# Shaping a nanobody interface against a DUF3768 domain-containing protein

The surface that this nanobody covers on its target, a DUF3768 domain-containing protein, is made of strands and their neighbouring loops. It offers an aromatic, nonpolar patch, some exposed backbone and a group of acidic side chains.

Target sequence: MNEVAEKVAKRNDEFRKVETMSLTRGIFEFRDTLGLIRAIRSYNRFNEDNDPHGEHDFGKLTWENQTVFWKIDYYDPSFEMWCDPLHPECERVLTVMLAEEY

Starting nanobody: EVQLLESGGGEVQPGGSLRLSCAASGFTVSSRFMSWYRQAPGKQREWVSTITPSGRTHYAESVKGRFTISRDNAKNTLYLQMSSLRAEDTAVYYCATVDFGRIGGNGLPYKYWGQGTLVTVKP

The predicted pose of the binder on its target:
């Protein structure tokens, strides 16, 4: 059990539940995009196979017969470099995409 | 189509103030990270300030306490209020936003840029 990973996961869970998501073009073509967003906010299907580091920074689900991925990336405020997920000035970006878009 | 148009630049005396505007179209300013950058003659473009979708603000150390980033969601416009201006603030100022669904040539998310507005601080 990694205390750093647990802190990262907690912050990622808090972010995912409330903050703005970045949606790729394919996501806008769903009939119920708001339902998809709500499903991602409540996503909890983490296990050792799909989340081996326990950070809750990636997930996969099926929506309207399409495979959807979401992921959280960490940036400094200038978006010129990766940021430590526990750094006070880290800005998280949650991106939602179709599997065929990545 | 994403478009960004800066305005409000001009000449100002040291210690003076200016407010820059960036009119956005093709997206809602409150839905994205919005930033200001500047480029002085012969120098690399440098980051100045960012406002996040949730309204958190960040500033480069060289401008903290003198510059304020803000937005007006009804007008879909980003602002940079500049005060206590110095000669070293002379630059072309650019508004920018990031598209996290697209990777740029340096492996980082693609940035959309405006054409810039010139700020000149005279002696």
């Amino acid at each position: 059990m990694n205390e750093v990973a647990e802190k990262v996961a907690k912050r990622n869970d808090e972010f995912r539940k409330v903050e703005t998501m970045s949606l790729t073009r394919g996501i806008f073509e769903f009939r119920d995009t708001l339902g998809l967003i709500r499903a991602i906010r409540s996503y909890n299907r983490f296990n050792e196979d799909n989340d081996p580091h326990g950070e809750h920074d990636f997930g996969k689900l099926t929506w309207e017969n399409q495979t959807v991925f979401w992921k959280i990336d960490y940036y400094d405020p200038s978006f010129e470099m990766w940021c430590d997920p526990l750094h006070p000035e880290c800005e998280r970006v949650l991106t939602v995409m179709l599997a065929e878009e990545y | 189509e994403v478009q960004l148009l800066e305005s409000g630049g001009g000449e100002v005396q040291p210690g003076g103030s200016l407010r820059l505007s960036c009119a956005a179209s093709g997206f809602t300013v409150s839905s994205r990270f919005m930033s200001w950058y500047r480029q002085a003659p012969g120098k690399q473009r440098e980051w100045v300030s960012t406002i996040t979708p949730s309204g958190r603000t960040h500033y480069a150390e060289s401008v903290k306490g003198r510059f304020t980033i803000s937005r007006d969601n009804a007008k879909n416009t980003l602002y940079l209020q500049m005060s206590s201006l110095r000669a070293e603030d002379t630059a072309v100022y650019y508004c920018a936003t990031v598209d996290f669904g697209r990777i740029g040539g340096n492996g980082l998310p693609y940035k959309y840029w405006g054409q810039g507005t010139l700020v000149t601080v005279k002696p």

Every structure and every effect on binding described here is computed, not measured. Residues are numbered sequentially along each chain, without an antibody numbering scheme.

At the start, the binder's Phe33, Val98, Phe100 and Pro109 cover the nonpolar patch formed by target Tyr75, Phe79 and Val93. Binder Tyr37, Trp47 and Thr50 hold the target loop at Pro77 and Ser78, while binder Arg56 forms salt bridges with target Glu19 and Glu91. Each variant edits the binder and is compared with the best design so far.

## CDR3 and CDR2 around the nonpolar patch

Predicted affinity for the P109I variant stays about the same. Isoleucine rests against target Tyr75 as proline does, which suggests that either nonpolar side chain can serve here. The edit is not kept.

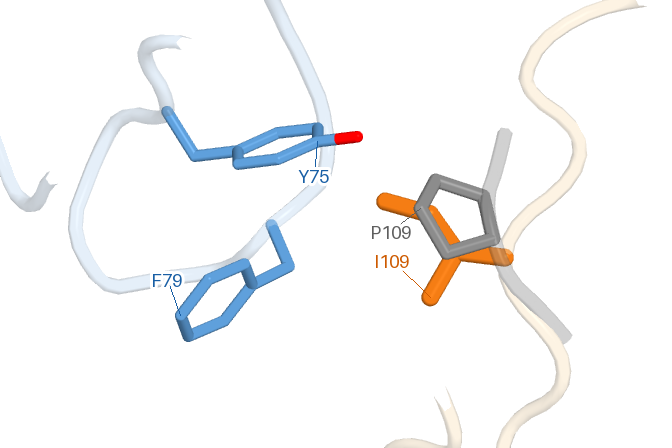
P109I beside target Tyr75 and Phe79, with the old side chain in gray, the new one in orange and target residues in blue. Dashes in these pictures mark polar contacts in a single prediction; the description keeps to bonds found in a majority of the models.

Introduced together, P53S and F100Y produce a loss in predicted binding. Serine gives up most of proline's contact with target Thr20, and tyrosine keeps target Ser22, Phe79 and Val93 but loses Tyr75. Both edits add polarity and shed packing, so either could be responsible.

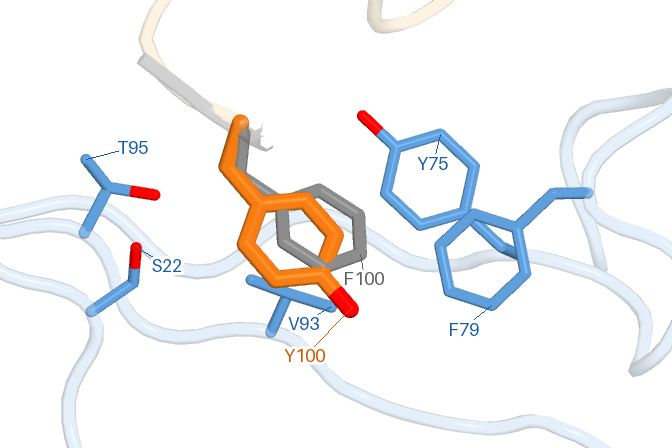
F100Y among target Ser22, Tyr75, Phe79, Val93 and Thr95.

With V98G and L108I, modelled binding falls sharply. Binder Val98 originally lies against target Phe79, and binder Leu108 against target Glu80, but the variant cannot be placed reliably. Glycine may remove useful packing and loosen CDR3, though its effect cannot be separated from that of L108I.

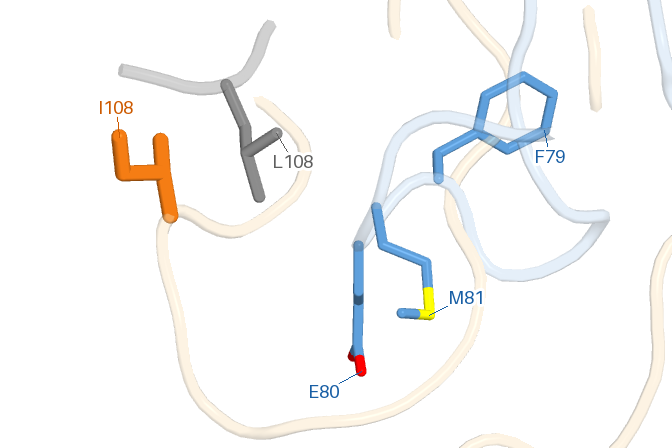
L108I, laid onto the earlier design's pose, near target Phe79, Glu80 and Met81.

Predicted affinity for the variant carrying F100W and K111Y goes down. Tryptophan stays on the nonpolar patch but loses target Ser22, and tyrosine, like the lysine it replaces, only grazes the target. Binder Val98 and Pro109 also lose their packing on target Phe79 and Tyr75, respectively, perhaps because the added bulk displaces them.

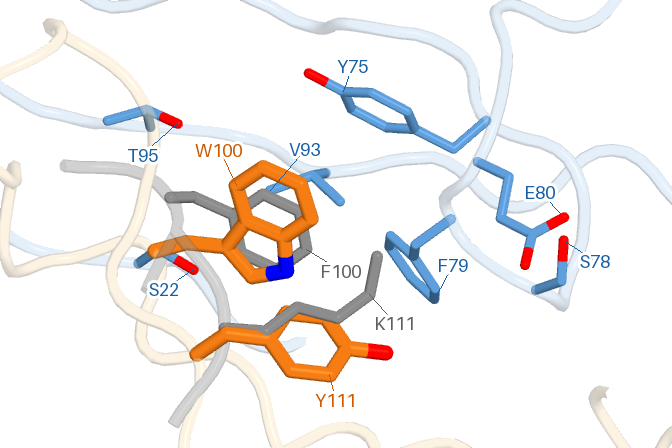
F100W and K111Y with target Ser22, Tyr75, Ser78, Phe79, Glu80 and Val93.

On its own, T52H produces a large loss in computed binding. Threonine sits against target Glu91, whereas the histidine variant has no dependable binding geometry. A likely reading is that this CDR2 position lacks room for a ring.

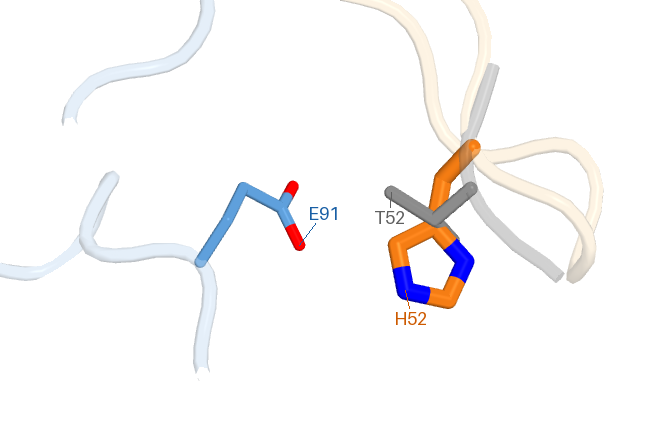
T52H beside target Glu91.

With R56Y and F100E, expected binding drops steeply, and the complex becomes uncertain. Tyrosine cannot reproduce arginine's salt bridges to target Glu19 and Glu91, while glutamate brings a charge to where phenylalanine meets the nonpolar patch. Either could be costly.

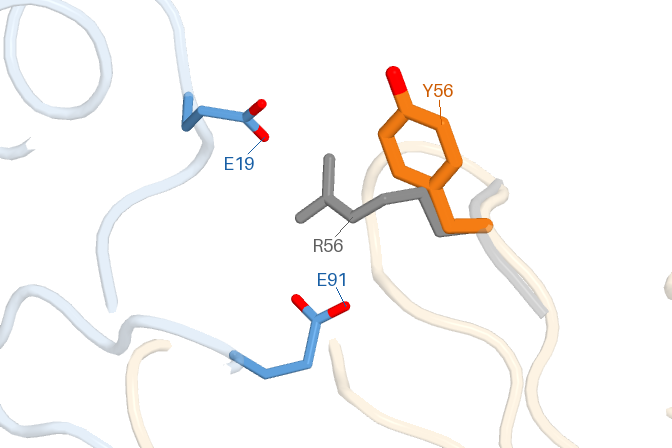
R56Y, laid onto the earlier design's pose, near target Glu19 and Glu91.

Predicted affinity for the F100M variant is essentially unchanged. Methionine loses target Ser22 but retains Tyr75, Phe79 and Val93, and binder Leu108 and Pro109 add packing on that patch. Position 100 apparently does not need an aromatic ring.

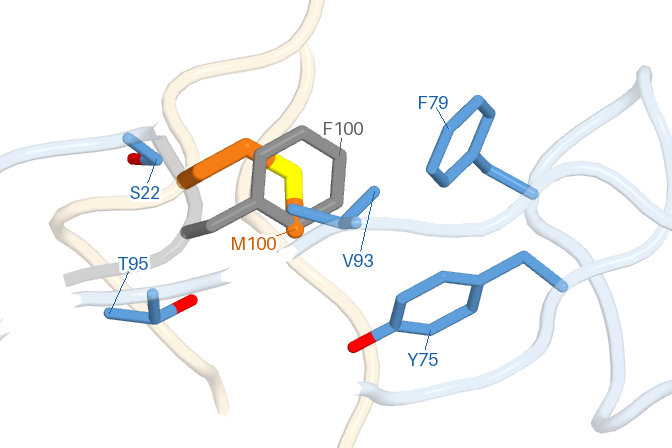
F100M among target Ser22, Tyr75, Phe79, Val93 and Thr95.

Introduced into the starting sequence, still the best design so far, P53I produces a loss in predicted binding. Both side chains touch target Thr20, so the contacts do not explain the result. Proline's constrained backbone may help to shape CDR2.

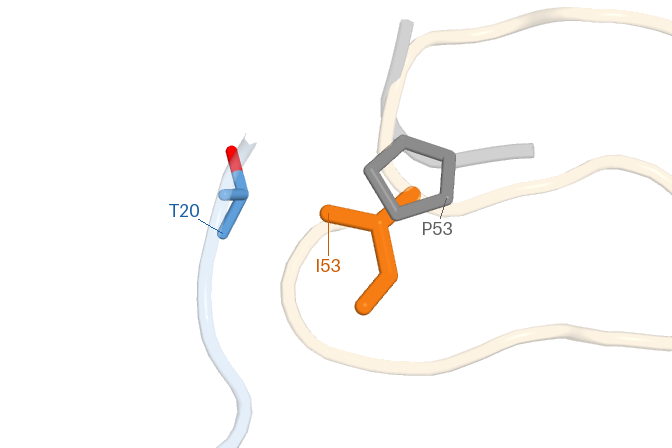
P53I beside target Thr20.

With T52S and F100P, modelled binding goes up. Serine only brushes target Glu91, on which threonine packs, and proline keeps target Ser22 and Val93 while releasing Tyr75 and Phe79. Binder Leu108 now reaches target Tyr75, binder Pro109 reaches target Phe79, and binder Thr50 packs against target Pro77. Similar gains accompany the neutral F100M, so they are probably not the whole explanation; a stiffer CDR3 or less crowding in CDR2 may contribute. Both edits are carried forward.

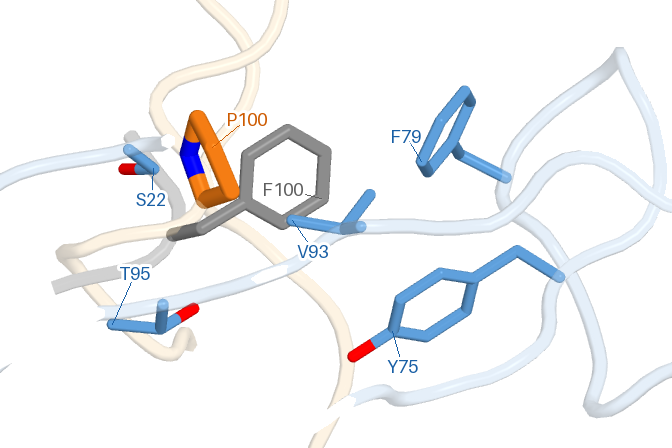
F100P among target Ser22, Tyr75, Phe79, Val93 and Thr95.

## CDR1 and the edges of the interface

Predicted affinity for the variant carrying S35W and V98D falls far, and no reliable complex emerges. Tryptophan adds considerable bulk where serine just reaches target Pro77, and aspartate puts a charge where valine meets target Phe79. As with V98G, a need for nonpolar packing is plausible, but the accompanying edit prevents a firm conclusion.

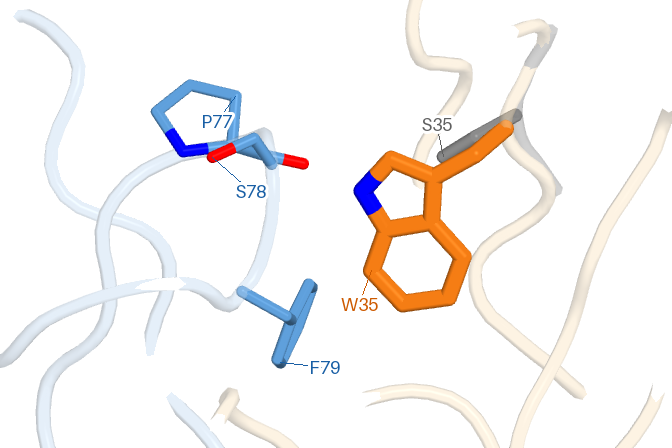
S35W, laid onto the earlier design's pose, near target Pro77, Ser78 and Phe79.

Introduced into the best design so far, L108H and K111N produce a large loss in computed binding. Before the edits, binder Leu108 contacts target Tyr75, Glu80 and Met81, while binder Lys111 lies along target Phe79 and hydrogen-bonds to the backbone of target Ser78. Neither replacement holds a lasting contact, suggesting that leucine's nonpolar surface, lysine's reach or both matter.

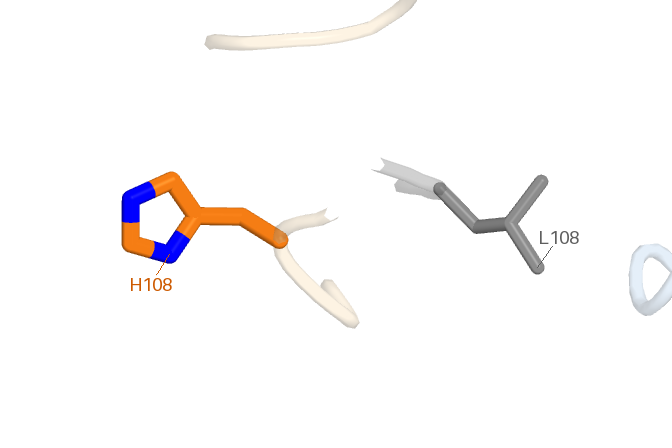
L108H, with the old binder laid onto the new pose and no target residue close enough to draw.

With F33L, expected binding goes down sharply. Phenylalanine spans target Phe79, Glu91 and Val93, whereas the leucine variant cannot be positioned with confidence. Since leucine is also nonpolar, the broad, flat shape of the ring seems important.

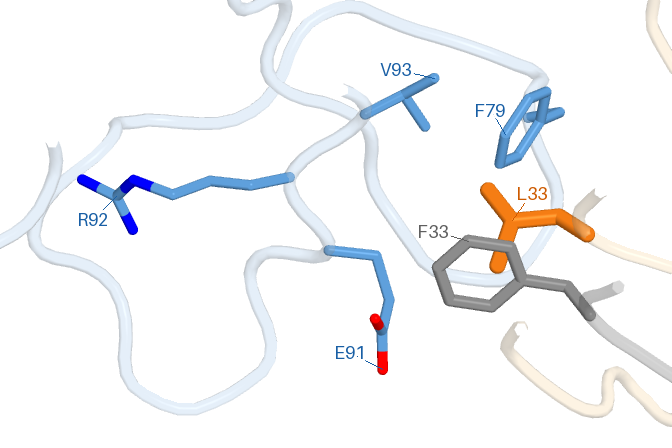
F33L among target Phe79, Glu91, Arg92 and Val93.

Predicted affinity for the variant carrying T57L and G104L stays level. Neither position engages the target consistently before or after, although the backbone of binder Gly107 gains a hydrogen bond to target Tyr75. Nonpolar surface without a partner appears to offer little, and neither edit is kept.

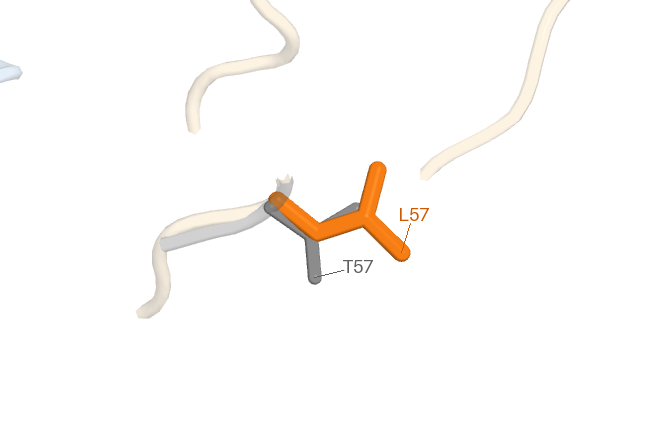
T57L, with no target residue close enough to draw.

Together, F33Y and S52A produce a loss in modelled binding. Tyrosine hydrogen-bonds to target Glu91 and the backbone of target Arg92, but loses phenylalanine's contact with target Val93. Alanine, like serine, hardly meets target Glu91. The new hydrogen bonds may not repay the lost packing and the cost of taking a hydroxyl out of water.

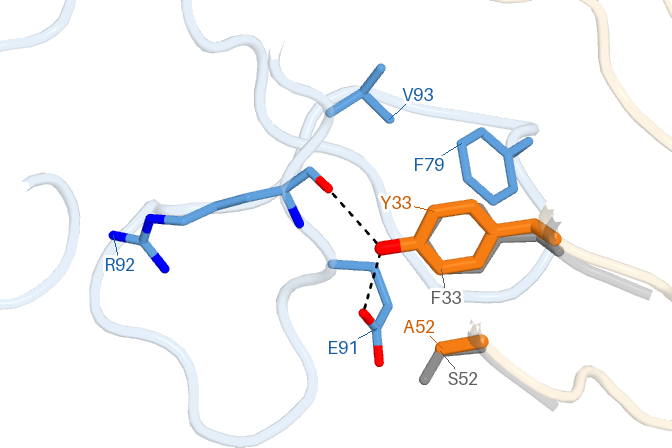
F33Y and S52A with target Phe79, Glu91, Arg92 and Val93.

When F33Y is paired with P100L, predicted binding also goes down. Tyrosine again bonds to target Glu91 and loses Val93, while leucine trades proline's contact with target Ser22 for Phe79. The shared edit casts suspicion on tyrosine, although neither variant isolates it.

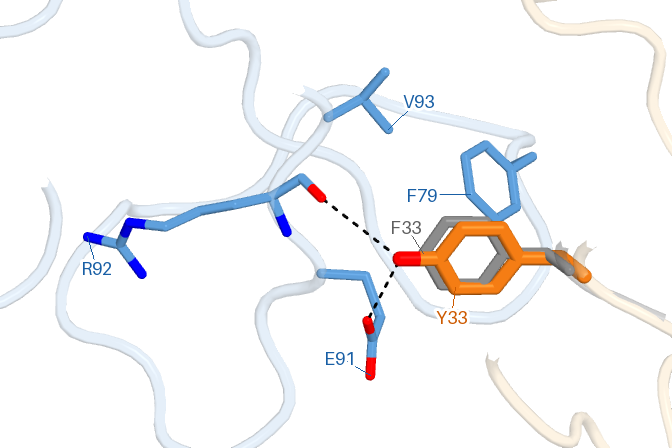
F33Y among target Phe79, Glu91, Arg92 and Val93.

Predicted affinity for the variant carrying R32N and S35L goes up. Binder position 32 makes no persistent contact in either form, but Leu35 settles against target Ser78, where serine only skims target Pro77. Binder Tyr37 gains packing and a hydrogen bond with target Glu80, and binder Lys111 exchanges its packing on target Phe79 for a bond to that residue's backbone. Leucine may fill a gap, though R32N could contribute indirectly. Both edits are carried forward.

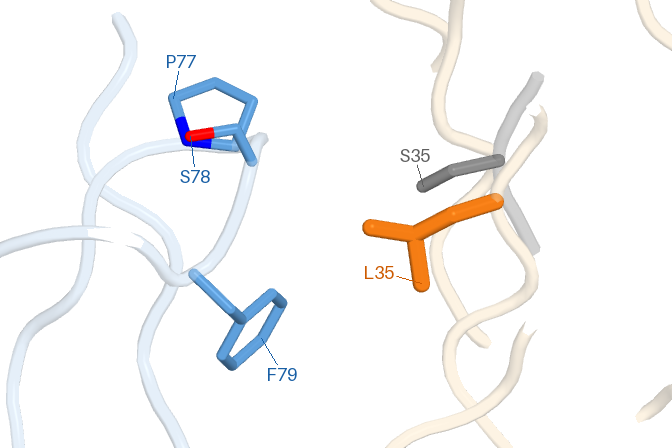
S35L beside target Pro77, Ser78 and Phe79.

## CDR3 along the target's strands and loops

Introduced into the best design so far, G101L produces a gain in predicted binding. Glycine has no stable contact, whereas leucine reaches target Ser22, Thr24 and Thr95, as binder Pro100 lets go of target Ser22. This single edit earns the credit, probably because even polar residues such as threonine offer carbon surfaces for leucine to cover. It is kept.

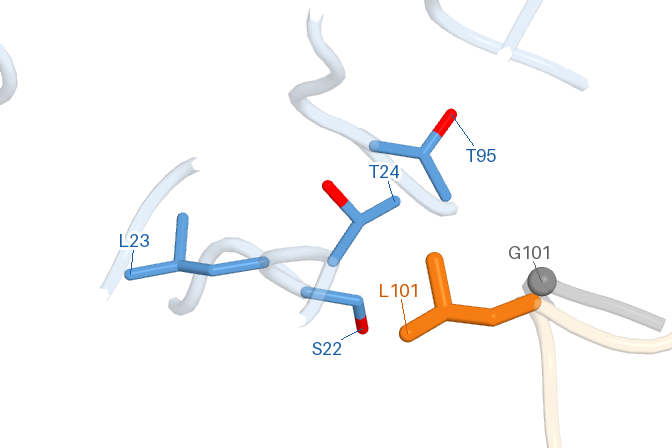
G101L among target Ser22, Leu23, Thr24 and Thr95.

With L35H and P109Y, computed binding declines. Histidine replaces leucine's contact with target Ser78 with packing on Phe79 and a hydrogen bond to the Pro77 backbone. Tyrosine keeps proline's partners and adds target Val93. However, binder Phe33 loses that same valine, binder Leu108 loses target Met81, and binder Lys111 loses its bond to target Phe79. The new rings may gain contacts at their neighbours' expense.

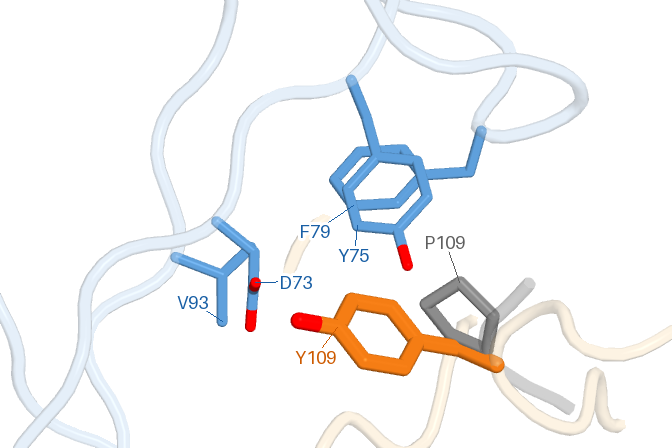
P109Y among target Asp73, Tyr75, Phe79 and Val93.

Predicted affinity for the variant carrying G107Y and P109I stays about the same. Where glycine only brushes target Tyr75, tyrosine lies against target Asp73, Tyr74, Tyr75 and Trp82, with hydrogen bonds to Asp73 and Tyr75. Isoleucine preserves proline's contacts. Meanwhile, binder Leu108 loses target Tyr75 and Glu80, and binder Phe33 loses target Val93. Gains and losses may cancel, and the edits are not kept.

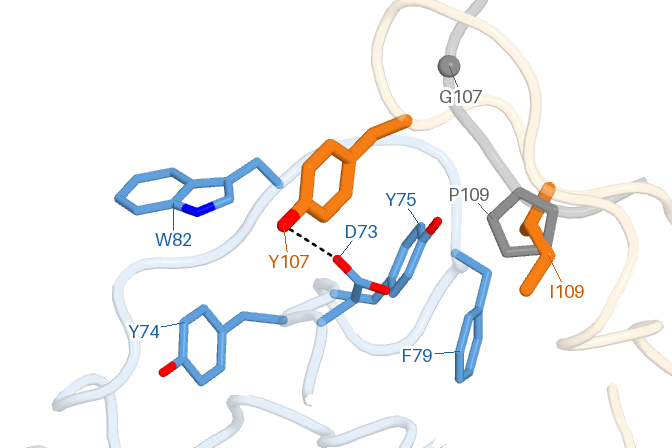
G107Y and P109I with target Asp73, Tyr74, Tyr75, Phe79 and Trp82.

## The whole interface

The best design overall carries R32N, S35L, T52S, F100P and G101L. Its interface is modelled with confidence, and its predicted binding is far better than that of the start.

Final nanobody: EVQLLESGGGEVQPGGSLRLSCAASGFTVSSNFMLWYRQAPGKQREWVSTISPSGRTHYAESVKGRFTISRDNAKNTLYLQMSSLRAEDTAVYYCATVDPLRIGGNGLPYKYWGQGTLVTVKP

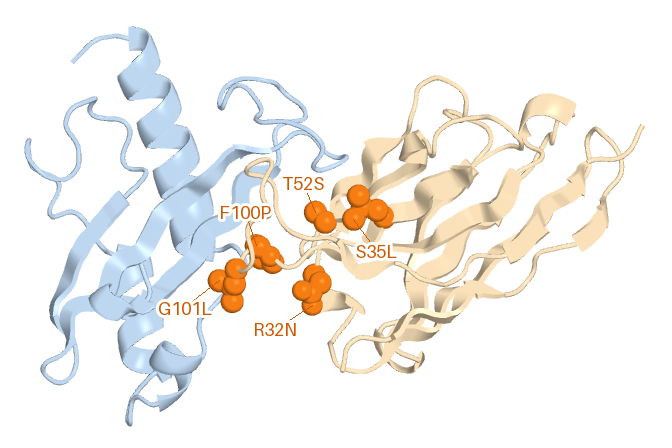
The whole final complex, with the target in pale blue, the binder in pale orange and the side chains that differ from the start as orange spheres.

The predictions favor a binder that covers target Tyr75, Phe79 and Val93 with closely fitting nonpolar side chains: phenylalanine at 33, valine at 98, leucine at 108, and proline or isoleucine at 109. Leucine at 101 extends that cover toward target Thr24 and Thr95. In the binder, Pro100 is favored together with a small Ser52, and Leu35 together with Asn32.

Around this core, the favored design keeps binder Arg56 and His58 against the target's glutamates and binder Pro53 against target Thr20. Binder Tyr37, Trp47, Thr50 and Lys111 hold the target loop from Pro77 to Glu80.

The predictions argue most directly against leucine at 33, histidine at 52 and isoleucine at 53. Paired edits also caution against tyrosine at 33, rings at 35, acidic side chains facing the nonpolar patch, and polar replacement of Leu108 alongside shortening of Lys111. They favor new contacts that extend the interface while leaving its core packing in place.